Researcher: The target is a bacterial HEPN domain-containing protein, with this sequence: MAKLAQAWQRSSREDFKVAKSLFDNKHYAYCLFFCHLAVEKALKRIYLLRQQKLPPFVHNLVRIADESGLQLDNALRMDLQELTTFNIKARYEIVKAQFHRQANKSYTQKWPTRSTEILNLLKKAR

The starting design is an 86-residue minibinder: MYTEEELELYAKILENNMDVPIEAEDLVQEAVYKALQKGNLNEKSLKRIARKVFKKLKKQYPNVSDKSLKFIVKVVIKEAKKEFLQ

Modelled complex:
């Protein structure tokens, strides 16, 4: 289990580096997608450490966090819910083109910063 | 491929009922991973998953029309086919 937790932590950091690079290169929808992936892996690591079993095989960040035993204040819960939508919107053919058009700098720019805050908070939450 | 009417319908669903598409994704992903562990993911098992997920969503979201729930499940299952059966 320690090996898997370490792998998720490393992969989370790598995904977040990709997210920041995508933002800098104006690939905003993909930036948002990788922000979700980074937070998802960080939450799955916490789930594994707290529950001593594999997390649910879902992309729903609120569900992973809630089932891990983390207490979410309202602001964090709403952020995790919005991050979750980036995974669906970036993957699903029916909404992908619209999402890429809607994800501009103004909409996207808060999310690398907010994801940094979330990831730091999750590092402190053992 | 989705028609213009289907694109507009799903966009309205996302605007009004984002919880339902997220729950549908969760239910399908969990069922698909269970089927994968058994080596039992194919077109027939996906049809069973679709029916089971629709029934769960109907119970959980009684105020959402059957038409909307069926469409949400159709979309989520199509995405699962693309991801896991291609």
């Amino acid at each position: 289990m320690a090996k898997l937790a370490q792998a998720w932590q490393r992969s989370s950091r790598e995904d977040f580096k990709v997210a920041k690079s995508l933002f800098d290169n104006k690939h905003y929808a993909y930036c948002l997608f990788f922000c979700h992936l980074a937070v998802e892996k960080a939450l799955k690591r916490i789930y594994l450490l707290r529950q001593q079993k594999l997390p649910p095989f879902v992309h729903n960040l609120v569900r992973i966090a809630d089932e891990s035993g983390l207490q979410l204040d309202n602001a964090l819960r709403m952020d995790l819910q919005e991050l979750t939508t980036f995974n669906i919107k970036a993957r699903y053919e029916i909404v992908k083109a619209q999402f890429h058009r809607q994800a501009n700098k103004s909409y996207t720019q808060k999310w690398p910063t907010r994801s940094t805050e979330i990831l730091n908070l999750l590092k402190k939450a053992r | 491929m989705y028609t213009e009417e289907e694109l507009e319908l799903y966009a309205k669903i996302l605007e009004n009922n984002m919880d339902v598409p997220i729950e549908a994704e969760d239910l399908v992903q969990e069922a698909v991973y269970k089927a994968l562990q058994k080596g039992n993911l194919n077109e027939k098992s996906l049809k069973r998953i679709a029916r089971k997920v629709f029934k769960k969503l109907k119970k959980q979201y009684p105020n959402v029309s059957d038409k909307s729930l069926k469409f949400i499940v159709k979309v989520v299952i199509k995405e699962a086919k693309k991801e896991f059966l291609q």

How does it sit on the target?

Modeller: All structures and binding effects here are computed, not measured. The binder's helix 2 runs along target residues F57, V58, N60, T84 and T85, and its acidic side chains pair with the target's R63 and R91. Helix 4, helix 1 and the N-terminal loop gather around a target loop that carries Y92, E93, I94 and V95.

Researcher: Taking that as the working design, does Y2M, in the N-terminal loop, hurt predicted binding?

Modeller: Yes, predicted binding weakens. The binder's Y2 rests against target I94, and methionine keeps that contact, while binder M18 and I22 gain contacts with target I88. Those gains do not compensate, perhaps because a flexible chain covers I94 less well than a broad ring.

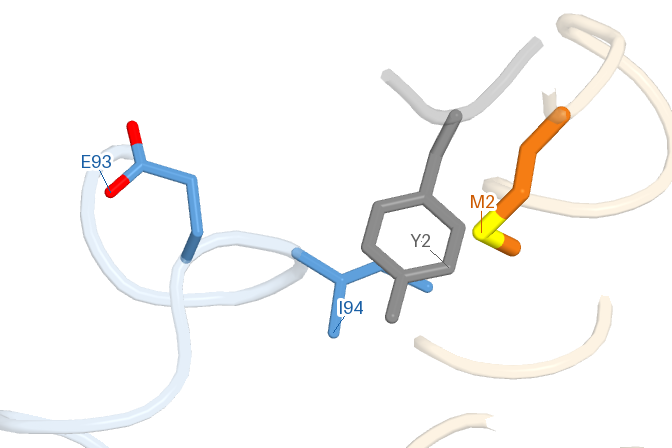
Binder mutation Y2M, with the old side chain in gray, the new one in orange, and target residues E93 and I94 in blue. Each close-up shows one of several predicted models, with close polar atoms joined by dashes; the text goes by what most predictions agree on, which may be fewer bonds.

Researcher: Does Y2A make the binder less effective in the predictions?

Modeller: Yes, it is predicted to bind far less effectively. Alanine hardly reaches target I94, and a new contact between binder I22 and target I88 does not offset the change. Position 2 seems to need enough bulk to cover I94.

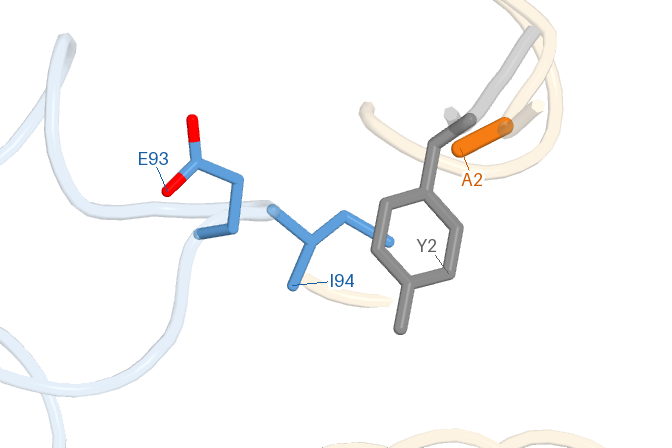
Binder mutation Y2A beside target E93 and I94.

Researcher: Is P21F, in helix 2, tolerated without loss of predicted affinity?

Modeller: No, predicted affinity falls sharply. Proline only grazes target I88, whereas phenylalanine presses against target I88 and Y92. But the binder shifts, separating its Y2 from target I94 and its V76 from target Y92, and breaking the hydrogen bond from its E79 to the target's E93 backbone. The added bulk appears to pry apart more useful contacts.

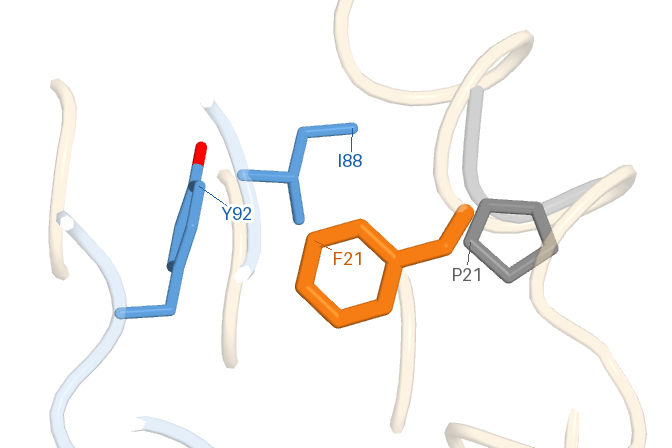
Binder mutation P21F with target I88 and Y92.

Researcher: With D26R in helix 2, would the modelled complex be more or less stable?

Modeller: Far less stable, by prediction. The binder's D26 lies against target V58 and N60 and hydrogen-bonds to N60. With arginine, the binder has no reliable placement. A long, positive side chain probably fits poorly there, especially near target R63.

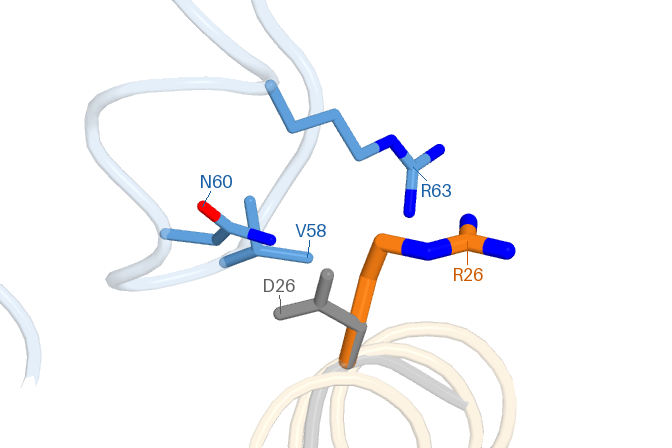
Binder mutation D26R laid onto the earlier design's pose, with target V58, N60 and R63.

Researcher: Is the E79Y mutant, altered in helix 4, expected to bind less or more avidly than the working design?

Modeller: It is expected to bind much less avidly. The binder's E79 lies along target Y92 and hydrogen-bonds to the backbone of target E93. The mutant finds no convincing position, which suggests that a bulky ring cannot replace the carboxylate at this loop.

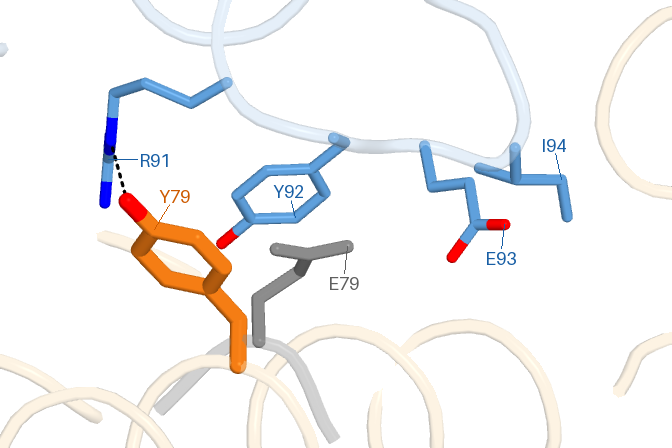
Binder mutation E79Y with target R91, Y92, E93 and I94.

Researcher: Does I22P, in helix 2, hurt modelled binding?

Modeller: Yes, modelled binding suffers badly. The binder's I22 nestles against target N60 and T84, and with proline the arrangement of the complex becomes uncertain. Proline offers less hydrophobic surface and lacks a backbone amide hydrogen, so it may disturb both the packing and the helix.

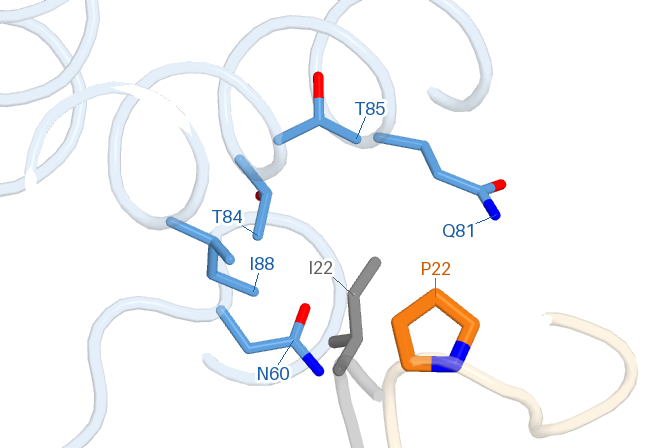
Binder mutation I22P laid onto the earlier design's pose, with target N60, T84 and I88 among the residues drawn.

Researcher: Does P21S render the binder less effective in the predictions?

Modeller: No, it is predicted to be about equally effective. Serine, like proline, only brushes target I88. Binder E15 gains a hydrogen bond to target Q98, and binder I22 meets target I88, without clear benefit. Position 21 seems to accept a small residue more readily than a large one. The working design keeps proline.

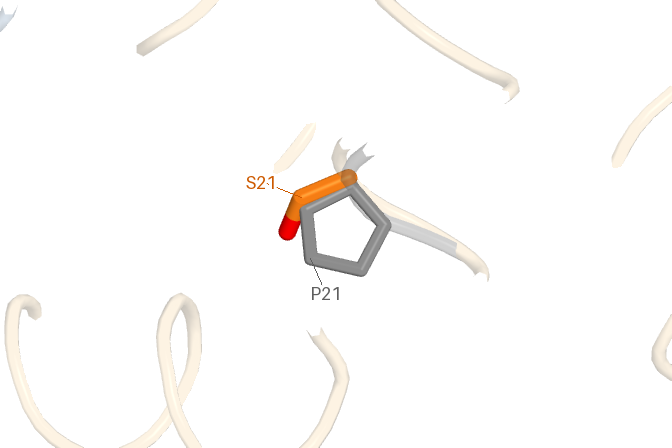
Binder mutation P21S, with no target residue close enough to be drawn.

Researcher: Is K82I, in helix 4, tolerated without loss of computed affinity?

Modeller: No, computed affinity drops. The binder's K82 sits near target K96, so removing a positive charge might look helpful. Yet isoleucine makes no lasting contact with the target, and binder V76 loses target Y92. Lysine may offer something that outweighs the repulsion, such as attraction to nearby target E93.

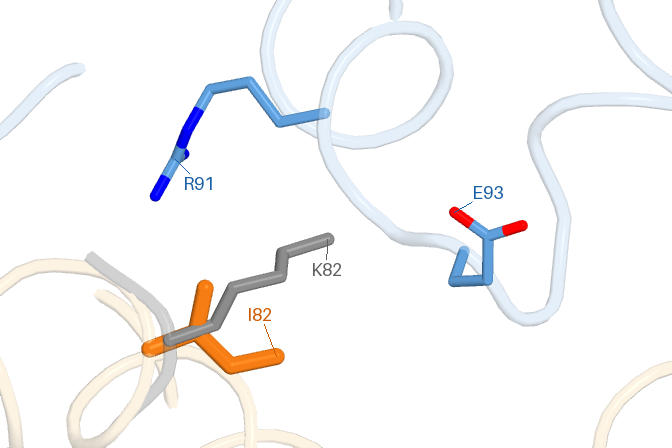
Binder mutation K82I with target R91 and E93.

Researcher: If E79D went into the binder, would the predicted complex be more or less stable?

Modeller: The predicted complex is far less stable, and the binder cannot be placed with confidence. Aspartate keeps the charge but is one carbon shorter. Since tyrosine also fares badly, the position probably needs both glutamate's carboxylate and its reach, to cross target Y92 and meet the target's E93 backbone.

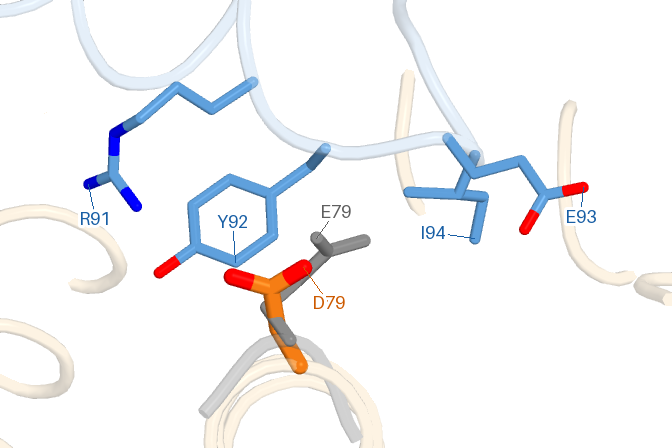
Binder mutation E79D with target R91, Y92, E93 and I94.

Researcher: Is the E25D mutant, altered in helix 2, predicted to bind less or more avidly?

Modeller: It is predicted to bind more avidly, so E25D joins the working design. Aspartate preserves glutamate's salt bridge with target R91 and hydrogen bond to target Y92, while its packing moves from Y92 to target I88. The shorter chain may hold the same polar partners with less flexibility to give up. A swap that is costly at binder position 79 thus suits position 25.

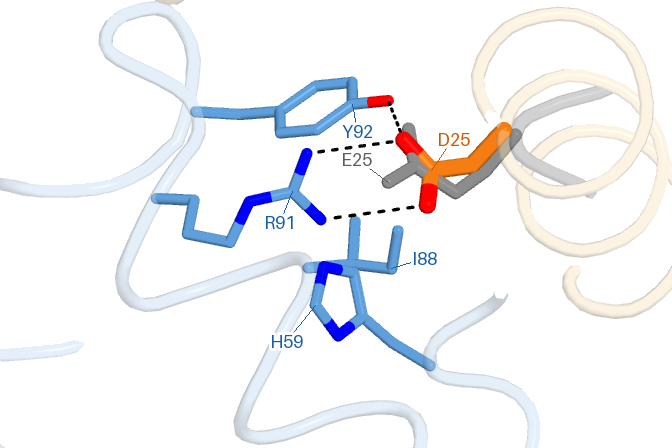
Binder mutation E25D with target H59, I88, R91 and Y92.

Researcher: Does D25P hurt the predicted binding of this new working design?

Modeller: Yes, the predicted loss is large, and no dependable binding arrangement emerges. Proline can supply neither aspartate's salt bridge to target R91 nor its hydrogen bond to target Y92, and it may also distort helix 2.

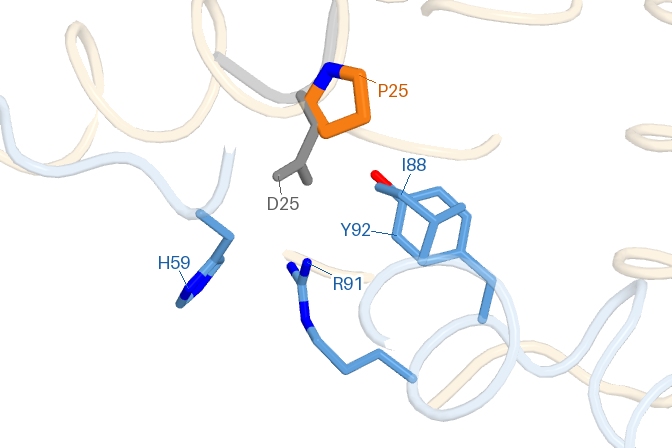
Binder mutation D25P laid onto the earlier design's pose, with target H59, I88, R91 and Y92.

Researcher: Does D25R leave the modelled binder less effective?

Modeller: Yes, far less effective in the predictions, again without a trustworthy placement. Arginine puts a positive charge where aspartate pairs with target R91, probably turning attraction into repulsion. Together, the mutants at this position point to a need for an acid.

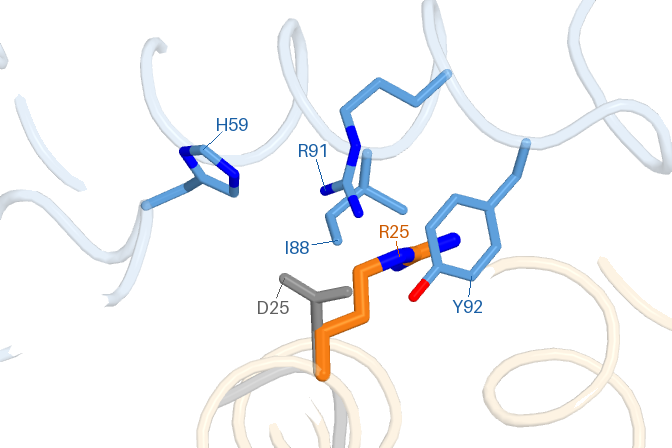
Binder mutation D25R laid onto the earlier design's pose, with target H59, I88, R91 and Y92.

Researcher: Is Q29W, in helix 2, tolerated with predicted affinity intact?

Modeller: No, predicted affinity declines. In the working design, Q29 leans on target F57. Tryptophan touches target H59 as well, but the salt bridge between binder E83 and target R91 disappears. That loss may outweigh the extra packing.

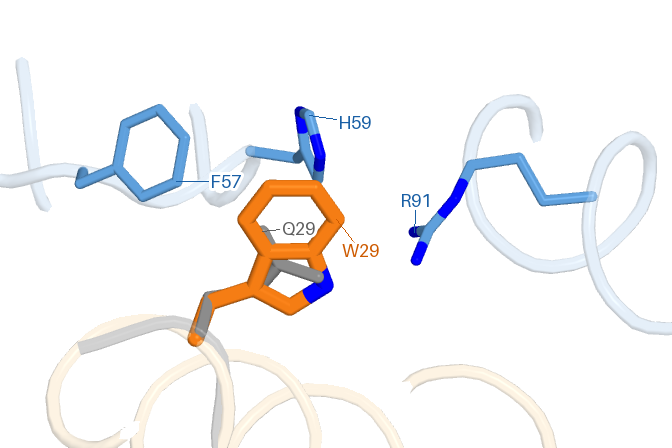
Binder mutation Q29W with target F57, H59 and R91.

Researcher: Would Y33M, farther along helix 2, make the modelled complex more or less stable?

Modeller: It is modelled as about equally stable. Tyrosine and methionine both lie against target F57, which suggests that this contact needs hydrophobic surface but not necessarily a ring. The working design retains Y33.

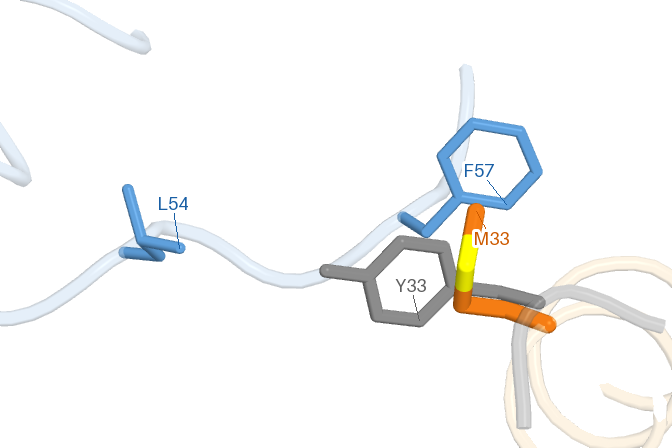
Binder mutation Y33M with target L54 and F57.

Researcher: Is the L14I mutant, altered in helix 1, expected to bind less or more avidly?

Modeller: Less avidly, according to the prediction. Leucine sits snugly against target V95, whereas isoleucine only skims target K89 and V95, although binder Q29 gains a contact with target H59. The two side chains are the same size, but isoleucine branches nearer the backbone and probably fills this space less well.

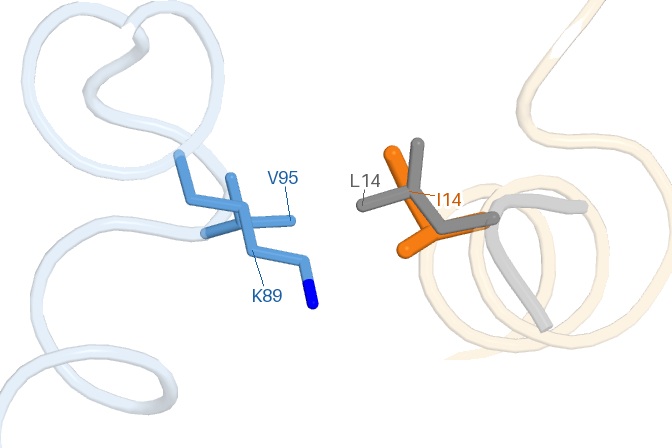
Binder mutation L14I with target K89 and V95.

Researcher: Does L7I, also in helix 1, hurt predicted binding?

Modeller: No, it improves predicted binding, and the working design now carries L7I along with E25D. Leucine packs against target I94, while isoleucine scarcely meets it. Elsewhere, binder M18 gains target Q81 and binder Q29 gains target H59, while binder V76 loses target Y92. The helices may settle a little differently, but the contacts do not clearly explain the gain.

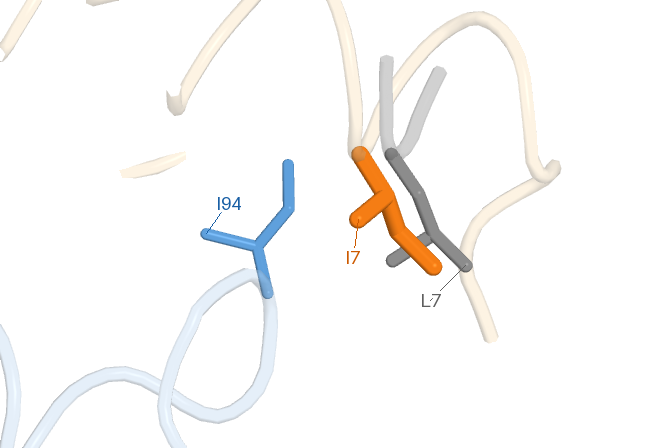
Binder mutation L7I beside target I94.

Researcher: Does A11S, in the same helix, make the binder less effective in the predictions?

Modeller: No, predicted binding is about the same. Alanine makes only glancing contact with target V95 and Q98. Serine hydrogen-bonds to Q98, but binder M18 loses target Q81. The changes may cancel, or the new bond may merely replace one with water. The working design keeps A11.

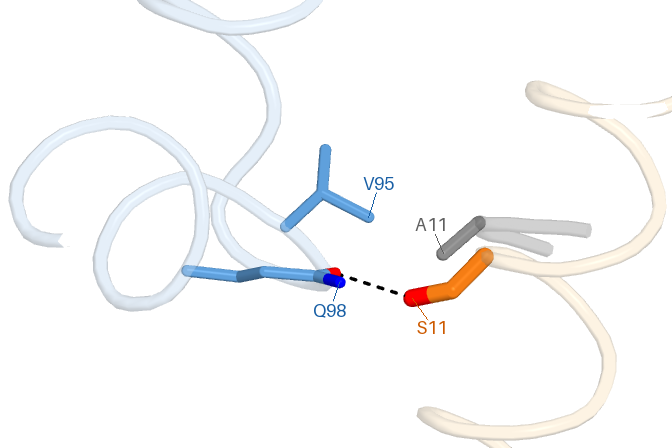
Binder mutation A11S with target V95 and Q98.

Researcher: Is Y2H tolerated without loss of computed affinity?

Modeller: No, computed affinity falls steeply. In the working design, Y2 covers target E93 and I94, while histidine reaches only I94. Binder L14 loses target K89, binder M18 loses target Q81, and binder K82 is no longer close to target K96. Contacts return between binder I7 and target I94 and between binder V76 and target Y92, but do not rescue the mutant. Alongside methionine and alanine, this smaller, more polar ring suggests that position 2 needs a large hydrophobic surface.

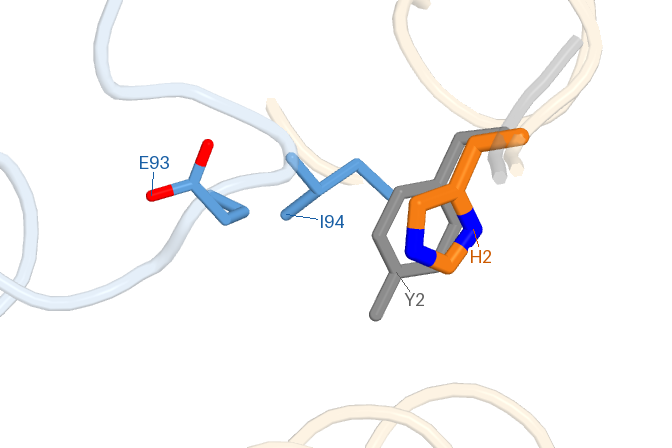
Binder mutation Y2H beside target E93 and I94.

Researcher: If I22L went into helix 2, would the predicted complex be more or less stable?

Modeller: It is predicted to be less stable. The working design's I22 touches target N60, T84 and I88, and leucine keeps only I88. Binder Y10 also parts from target V95, and binder L14 from target K89. As with proline, the likely problem includes losing the particular shape with which isoleucine spans this patch.

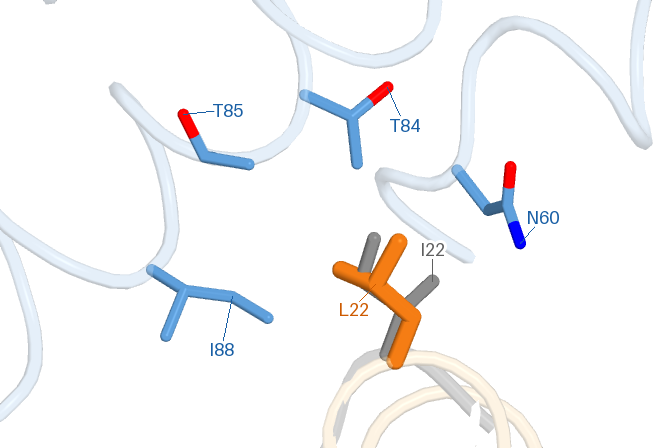
Binder mutation I22L with target N60, T84, T85 and I88.

Researcher: Which design comes out best overall?

Modeller: The one carrying L7I and E25D. It is predicted to bind far better than the starting design, and its interface is modelled with confidence. Its sequence is: MYTEEEIELYAKILENNMDVPIEADDLVQEAVYKALQKGNLNEKSLKRIARKVFKKLKKQYPNVSDKSLKFIVKVVIKEAKKEFLQ

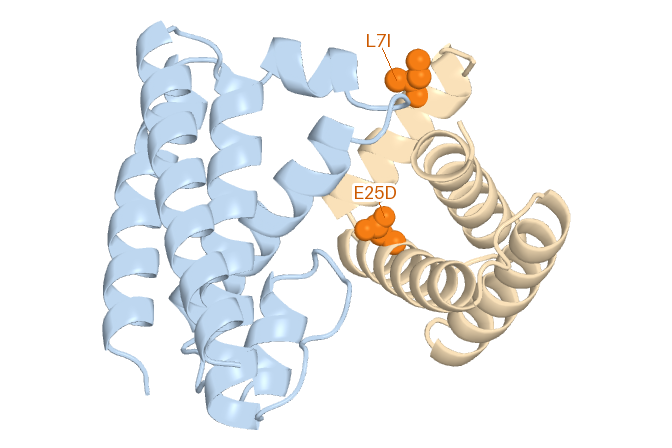
The whole final complex, with the target in pale blue, the binder in pale orange, and the side chains changed by L7I and E25D as orange spheres.

Researcher: What does this target want from a binder?

Modeller: The predictions favor acidic side chains of the appropriate length facing the target's arginines and neighboring polar groups. Binder position 25 does best with aspartate, which engages target R91 and Y92, while position 79 needs glutamate to reach the target's E93 backbone. In the final design, binder D26 hydrogen-bonds to target N60 and joins binder E30 in pairing with target R63. Binder E83 pairs with target R91, and binder K82 is worth keeping, with a salt bridge to target E93 despite the nearby target K96.

They also favor closely fitted hydrophobic packing. The binder's Y2, Y10, L14, F71 and V75 surround the target loop from Y92 to V95, and its I22 spans target N60, T84 and I88. Among the residues tried, that means tyrosine at binder position 2, leucine at 14 and isoleucine at 22. Isoleucine is also preferred at 7, for less clear reasons. There is more freedom at 33, where methionine serves against target F57, and at 11 and 21, which accept serine.

The predictions argue against arginine at binder positions 25 and 26, proline at 22 and 25, a smaller side chain at 2, and bulky rings at 21, 29 and 79. An added contact is no guarantee of better predicted binding, especially when it comes at the expense of an existing salt bridge or hydrogen bond.